Biochemist: The target is a protein annotated as polyketide cyclase / dehydrase and lipid transport: MPDRAASFDVKACEVRYYGPHRLIPGRVTGVVRVIVEESFMGNLSRYHLDLKVKADVGSVPAAQVRTALLGHAAHQLNRLKARHTDRLPVAAE

The starting minibinder, 80 residues long, is: SVLRRAKRIIARHLRRNPLVSRSTMLELISQLKRLAARQKSKEDRAIVLHHISFMEAMIDEILGPGDGNKVEMEMDPNAQ

Predicted starting complex, target first:
Amino acid sequence: MPDRAASFDVKACEVRYYGPHRLIPGRVTGVVRVIVEESFMGNLSRYHLDLKVKADVGSVPAAQVRTALLGHAAHQLNRLKARHTDRLPVAAE
Amino acid sequence: SVLRRAKRIIARHLRRNPLVSRSTMLELISQLKRLAARQKSKEDRAIVLHHISFMEAMIDEILGPGDGNKVEMEMDPNAQ
């Protein structure tokens, strides 16, 4: 069952900090801390990642800024999760 | 086991260098490549190569130009 050979789950995701971009008006940049659990061949590992994120938010409330930054992190993680899935090294046995 | 050793290398490296940047990820990949080169069995080498591929995917999807995720530019062109 291919998905059982590798998996990648996000356990926590929080905006650590953000601020306005140094040069681009209306853009914010920041860092999102992620805790992920990665499983491969039945072995679980927990990793802490800080991801650089951005959002072109213009002038919106802080809650919307945080949501946009978390959305960027989620996009990065979903793409990464797709790349992590299902490369069981059966031939290497 | 080589699986546990590879995961420990990754976990330790990321704990020391939690901010994902090209330089720290390339260093992690280098450590994993050295582990892979020491493996006698194709199975063990493939296990390490899987983790190398995952770290390369992290560069591509989070940092590199592969799908246009160039977020390091916004705060500092190189947060390396």

Where does it sit?

Structural biologist: Every structure and binding change here is computed, not measured. The binder lies against target strands carrying Glu38, Phe40, Tyr47 and Leu49, and a target helix carrying Leu80, Arg83 and His84. The site is a hydrophobic patch flanked by charges.

Biochemist: The first trial changes binder Leu3 to Ile. What happens?

Structural biologist: Leu3, in the first helix, rests against target Phe40 and Asn43. The variant is predicted to bind more tightly and becomes the incumbent, the design that subsequent trials build on. Ile3 meets target Met41 and Asn43, and the binder shifts, perhaps to accommodate the different branching.

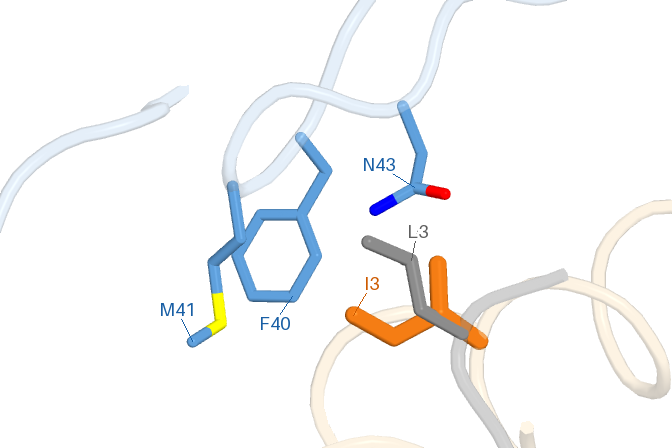
Leu3 to Ile, with the old side chain gray, the new one orange, and target Phe40, Met41 and Asn43 blue. These views use one predicted model apiece and draw its polar contacts as dashes; some don't hold up in repeat predictions, and the text doesn't count them.

Biochemist: And Ile3 to Ala?

Structural biologist: Ile3 touches target Met41 and Asn43. Predicted binding is about the same, so Ile stays. Ala3 only grazes Asn43, but the binder resettles and its Glu43 reaches Met41, which may compensate.

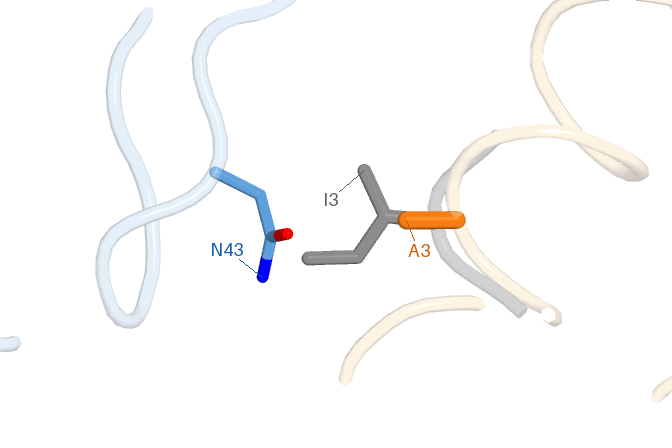
Ile3 to Ala near target Asn43, with the old binder overlaid on the new pose.

Biochemist: What about His50 to Lys?

Structural biologist: His50, in the third helix, lies against target Phe40 and Thr85. This variant is predicted to bind far more weakly and is dropped. It cannot be placed reliably, so I can only infer that a flexible, charged chain substitutes poorly for the compact ring.

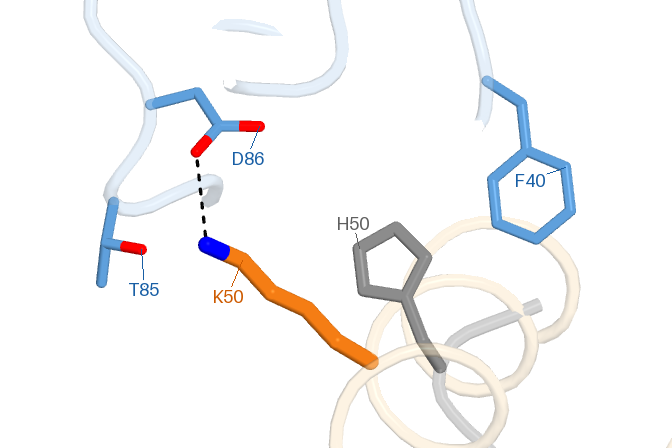
His50 to Lys, with target Phe40, Thr85 and Asp86.

Biochemist: Along that helix, Met58 to Tyr?

Structural biologist: Met58 nestles against target Leu49 and Leu80. Far weaker binding is predicted, so Met stays. No dependable arrangement emerges; a rigid ring with a hydroxyl probably cannot follow these leucines as pliable methionine does.

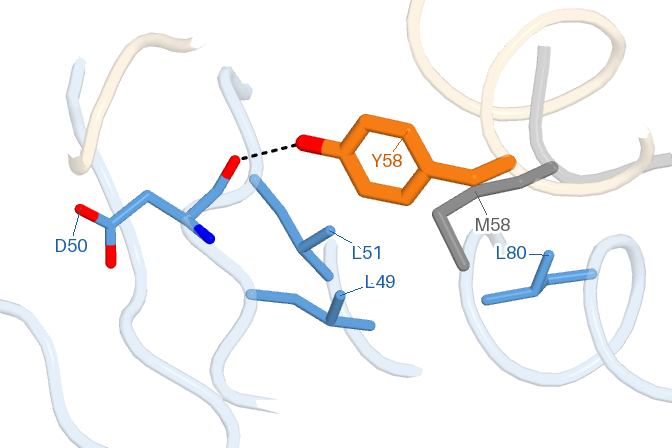
Met58 to Tyr among target Leu49, Asp50, Leu51 and Leu80.

Biochemist: Suppose Ile3 to Met accompanies Met58 to Tyr?

Structural biologist: Ile3 contacts target Met41 and Asn43, and Met58 those same leucines. The pair is predicted to bind far more weakly and is discarded. Placement is again uncertain. Tyr58 alone does similar damage, so this says little about Met3.

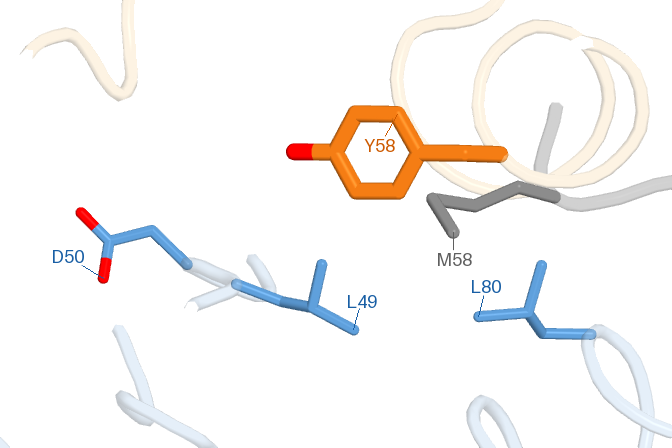
Met58 to Tyr in the double variant, with target Leu49, Asp50 and Leu80.

Biochemist: How about Phe54 to Asp with Ala57 to Ser?

Structural biologist: In the third helix, Phe54 presses against target Phe8, Leu80 and His84, and Ala57 against Arg83. The prediction is for much weaker binding, and the incumbent stands. There is no trustworthy pose. Putting a charge into a hydrophobic patch is the likely cost, though the replacements are not separated.

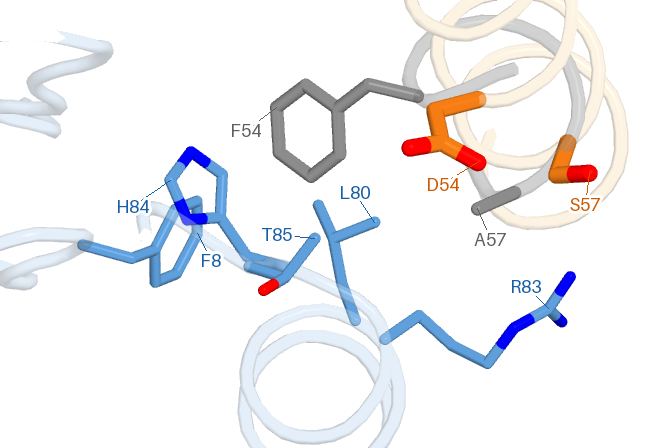
Phe54 to Asp and Ala57 to Ser, overlaid on the earlier pose, with target Phe8, Leu80, Arg83 and His84.

Biochemist: Back in the first helix, Lys7 to Glu?

Structural biologist: Lys7 forms a salt bridge with target Glu38 and touches Asn43 and Ser45. With the charge reversed, the design is predicted to bind far more weakly, so Lys remains. Glu7 hydrogen bonds to Ser45, but the binder moves, and its Ala11 and Leu14 leave target Tyr47. Repulsion from Glu38 may drive that shift.

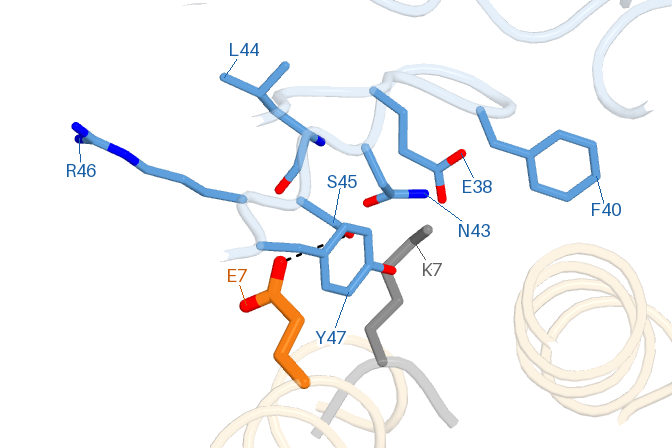
Lys7 to Glu, with target residues including Glu38, Asn43, Ser45 and Tyr47.

Biochemist: What do Asp67 to Gln and Glu74 to Ser do together?

Structural biologist: Asp67, in a loop, makes a salt bridge with target Lys52; Glu74, in the binder's strand, has no stable partner in the incumbent. The variant is predicted to bind more tightly, and both replacements carry forward. Gln67 makes no lasting contact, while Ser74 hydrogen bonds to target His48, backbone to backbone. The binder shifts, bringing its Glu43 onto target Met41 and its Ala46 onto Phe40, while its Lys7 loses the bridge to Glu38. Strand pairing may explain the gain, but neither replacement can take sole credit.

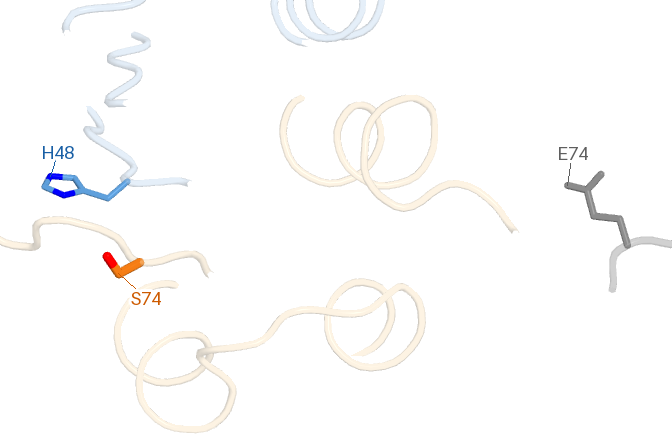
Glu74 to Ser beside target His48, with the old binder overlaid on the new pose.

Biochemist: And Asp60 to Glu?

Structural biologist: Asp60, in the third helix, forms salt bridges with target Arg83 and Arg87. Predicted binding hardly moves, and Asp stays. Glu60 keeps both bridges, presumably because the long arginines adjust to its extra carbon.

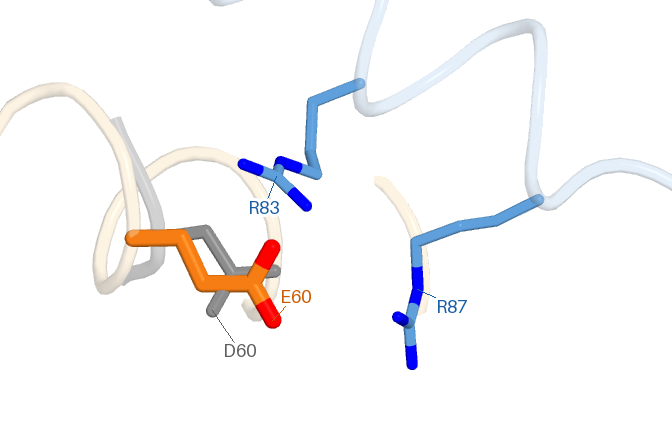
Asp60 to Glu, with target Arg83 and Arg87.

Biochemist: What about Phe54 to Val?

Structural biologist: Phe54 now touches target Phe8, Tyr47, Leu80 and His84. The valine version is predicted to bind far more weakly and is set aside. Val54 reaches only His84, and binder Ser53 loses its hydrogen bonds to that histidine. Being hydrophobic is apparently insufficient without the ring's size.

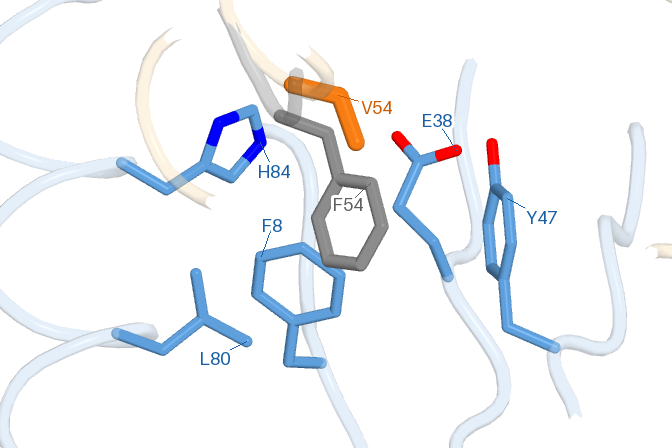
Phe54 to Val amid target Phe8, Glu38, Tyr47, Leu80 and His84.

Biochemist: Asp60 to Asn together with Glu72 to Val?

Structural biologist: Asp60 pairs with target Arg83 and Arg87. Glu72, in the strand, shares a backbone hydrogen bond with target Asp50, bringing two negative charges close. Binding is predicted to be essentially unchanged, so neither is kept. Asn60 touches Arg83 without the salt bridges, and Val72 retains the backbone bond. Lost attraction and relieved repulsion might cancel, or both might be minor.

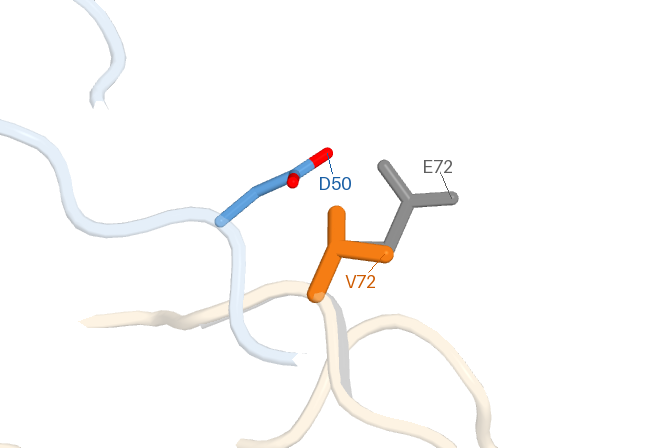
Glu72 to Val beside target Asp50.

Biochemist: And Glu72 to Trp alone?

Structural biologist: Glu72 again starts against target Asp50. The prediction is roughly level, and the incumbent holds. Trp72 preserves the backbone bond; binder Lys70 gains one to target Lys52, while binder Met58 leaves target Leu49. Simply removing the acid seems insufficient.

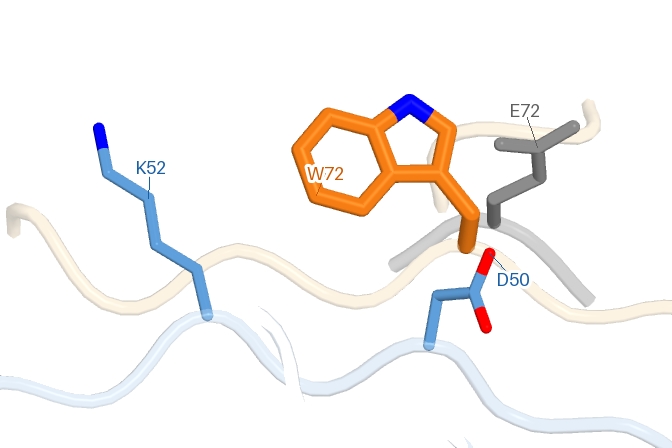
Glu72 to Trp, with target Asp50 and Lys52.

Biochemist: How do Ser74 to Lys and Asp76 to Glu fare?

Structural biologist: Ser74 bonds to the backbone of target His48. Asp76, in the following loop, holds target Arg46 by a backbone bond and a salt bridge. Predicted affinity is similar, so neither carries forward. Those links survive, and Glu76 adds a hydrogen bond to His48. Backbone pairing probably tolerates different side chains.

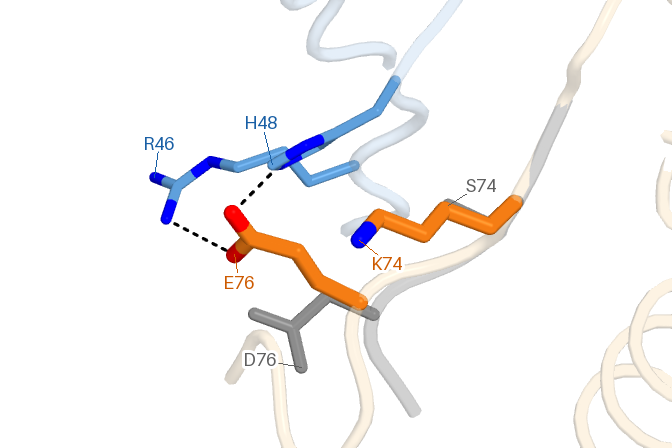
Ser74 to Lys and Asp76 to Glu, with target Arg46 and His48.

Biochemist: What about Ala46 to Asn with Glu72 to Asn?

Structural biologist: Ala46, in the third helix, touches target Phe40, and Glu72 adjoins Asp50. No real change in binding is predicted, leaving the incumbent in place. Asn46 merely brushes target Phe40 and Pro89, and Asn72 keeps the backbone bond, so the pair appears to add little.

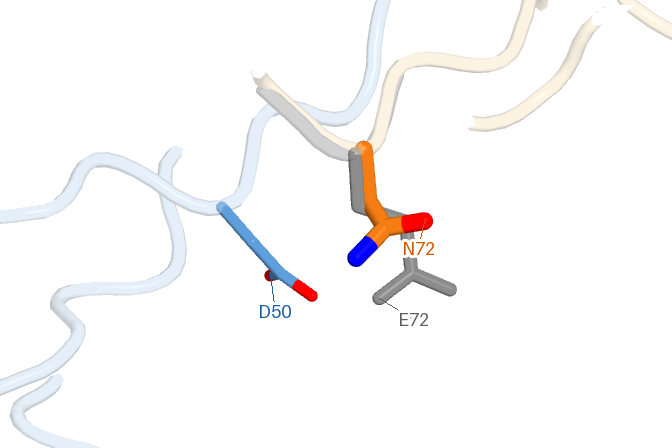
Glu72 to Asn beside target Asp50.

Biochemist: And Glu72 to Arg?

Structural biologist: Glu72 has its backbone bond and like-charge contact with target Asp50. This variant is predicted to bind more tightly and becomes the incumbent. Arg72 keeps the bond and the packing, and binder Ala46 gains target Pro89. Since the variants with neutral Val, Trp or Asn bring no gain, attraction to Asp50 is a plausible reason, although no salt bridge appears.

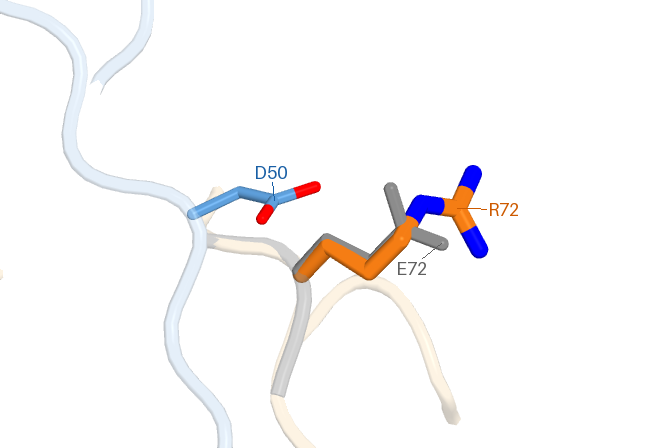
Glu72 to Arg beside target Asp50.

Biochemist: What does Ile3 to Tyr do?

Structural biologist: Ile3 now contacts only target Asn43. The design is predicted to bind more weakly, so Ile stays. Tyr3 also touches Asn43, while binder Ala46 loses target Pro89. The local contacts do not explain the decline.

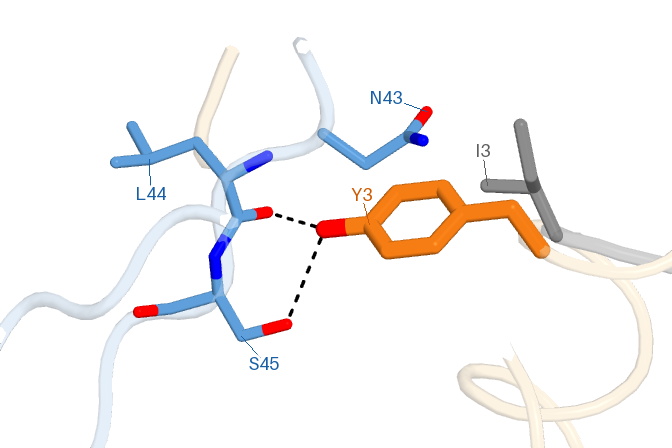
Ile3 to Tyr, with target Asn43, Leu44 and Ser45.

Biochemist: Which design is best overall?

Structural biologist: The one combining Leu3 to Ile, Asp67 to Gln, Glu72 to Arg and Glu74 to Ser. It is predicted to bind far more tightly than the start, with a confidently modelled interface.

Its sequence is: SVIRRAKRIIARHLRRNPLVSRSTMLELISQLKRLAARQKSKEDRAIVLHHISFMEAMIDEILGPGQGNKVRMSMDPNAQ

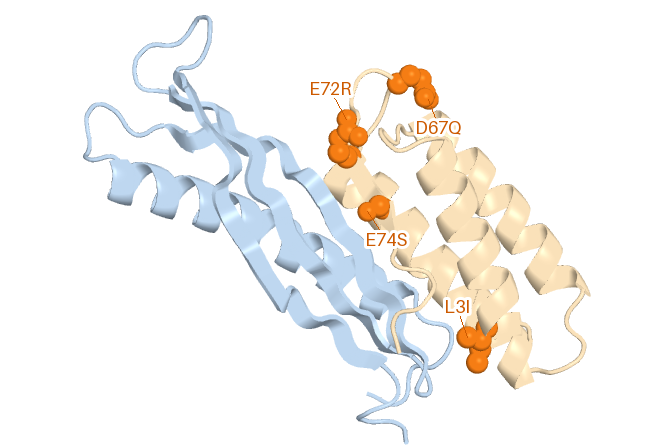
The final complex, with the target pale blue, the binder pale orange, and side chains that differ from the start as orange spheres.

Biochemist: So what does this target want from a binder?

Structural biologist: The predictions favor a third helix with a large aromatic at binder position 54 against target Phe8, Tyr47, Leu80 and His84, a flexible hydrophobic residue at 58 against Leu49 and Leu80, and histidine at 50 beside Phe40. Binder acids at 56, 60 and 61 meet the target's arginines, though the charge at 60 appears dispensable.

They also favor backbone pairing from binder positions 72, 74 and 76 to target Asp50, His48 and Arg46. Side chains there are fairly free, with Arg the best of those tried at 72. At binder position 3, Ile or Ala serves. The choices to avoid are a small or acidic residue at 54, Tyr at 58 or 3, Lys at 50, and Glu in place of Lys7.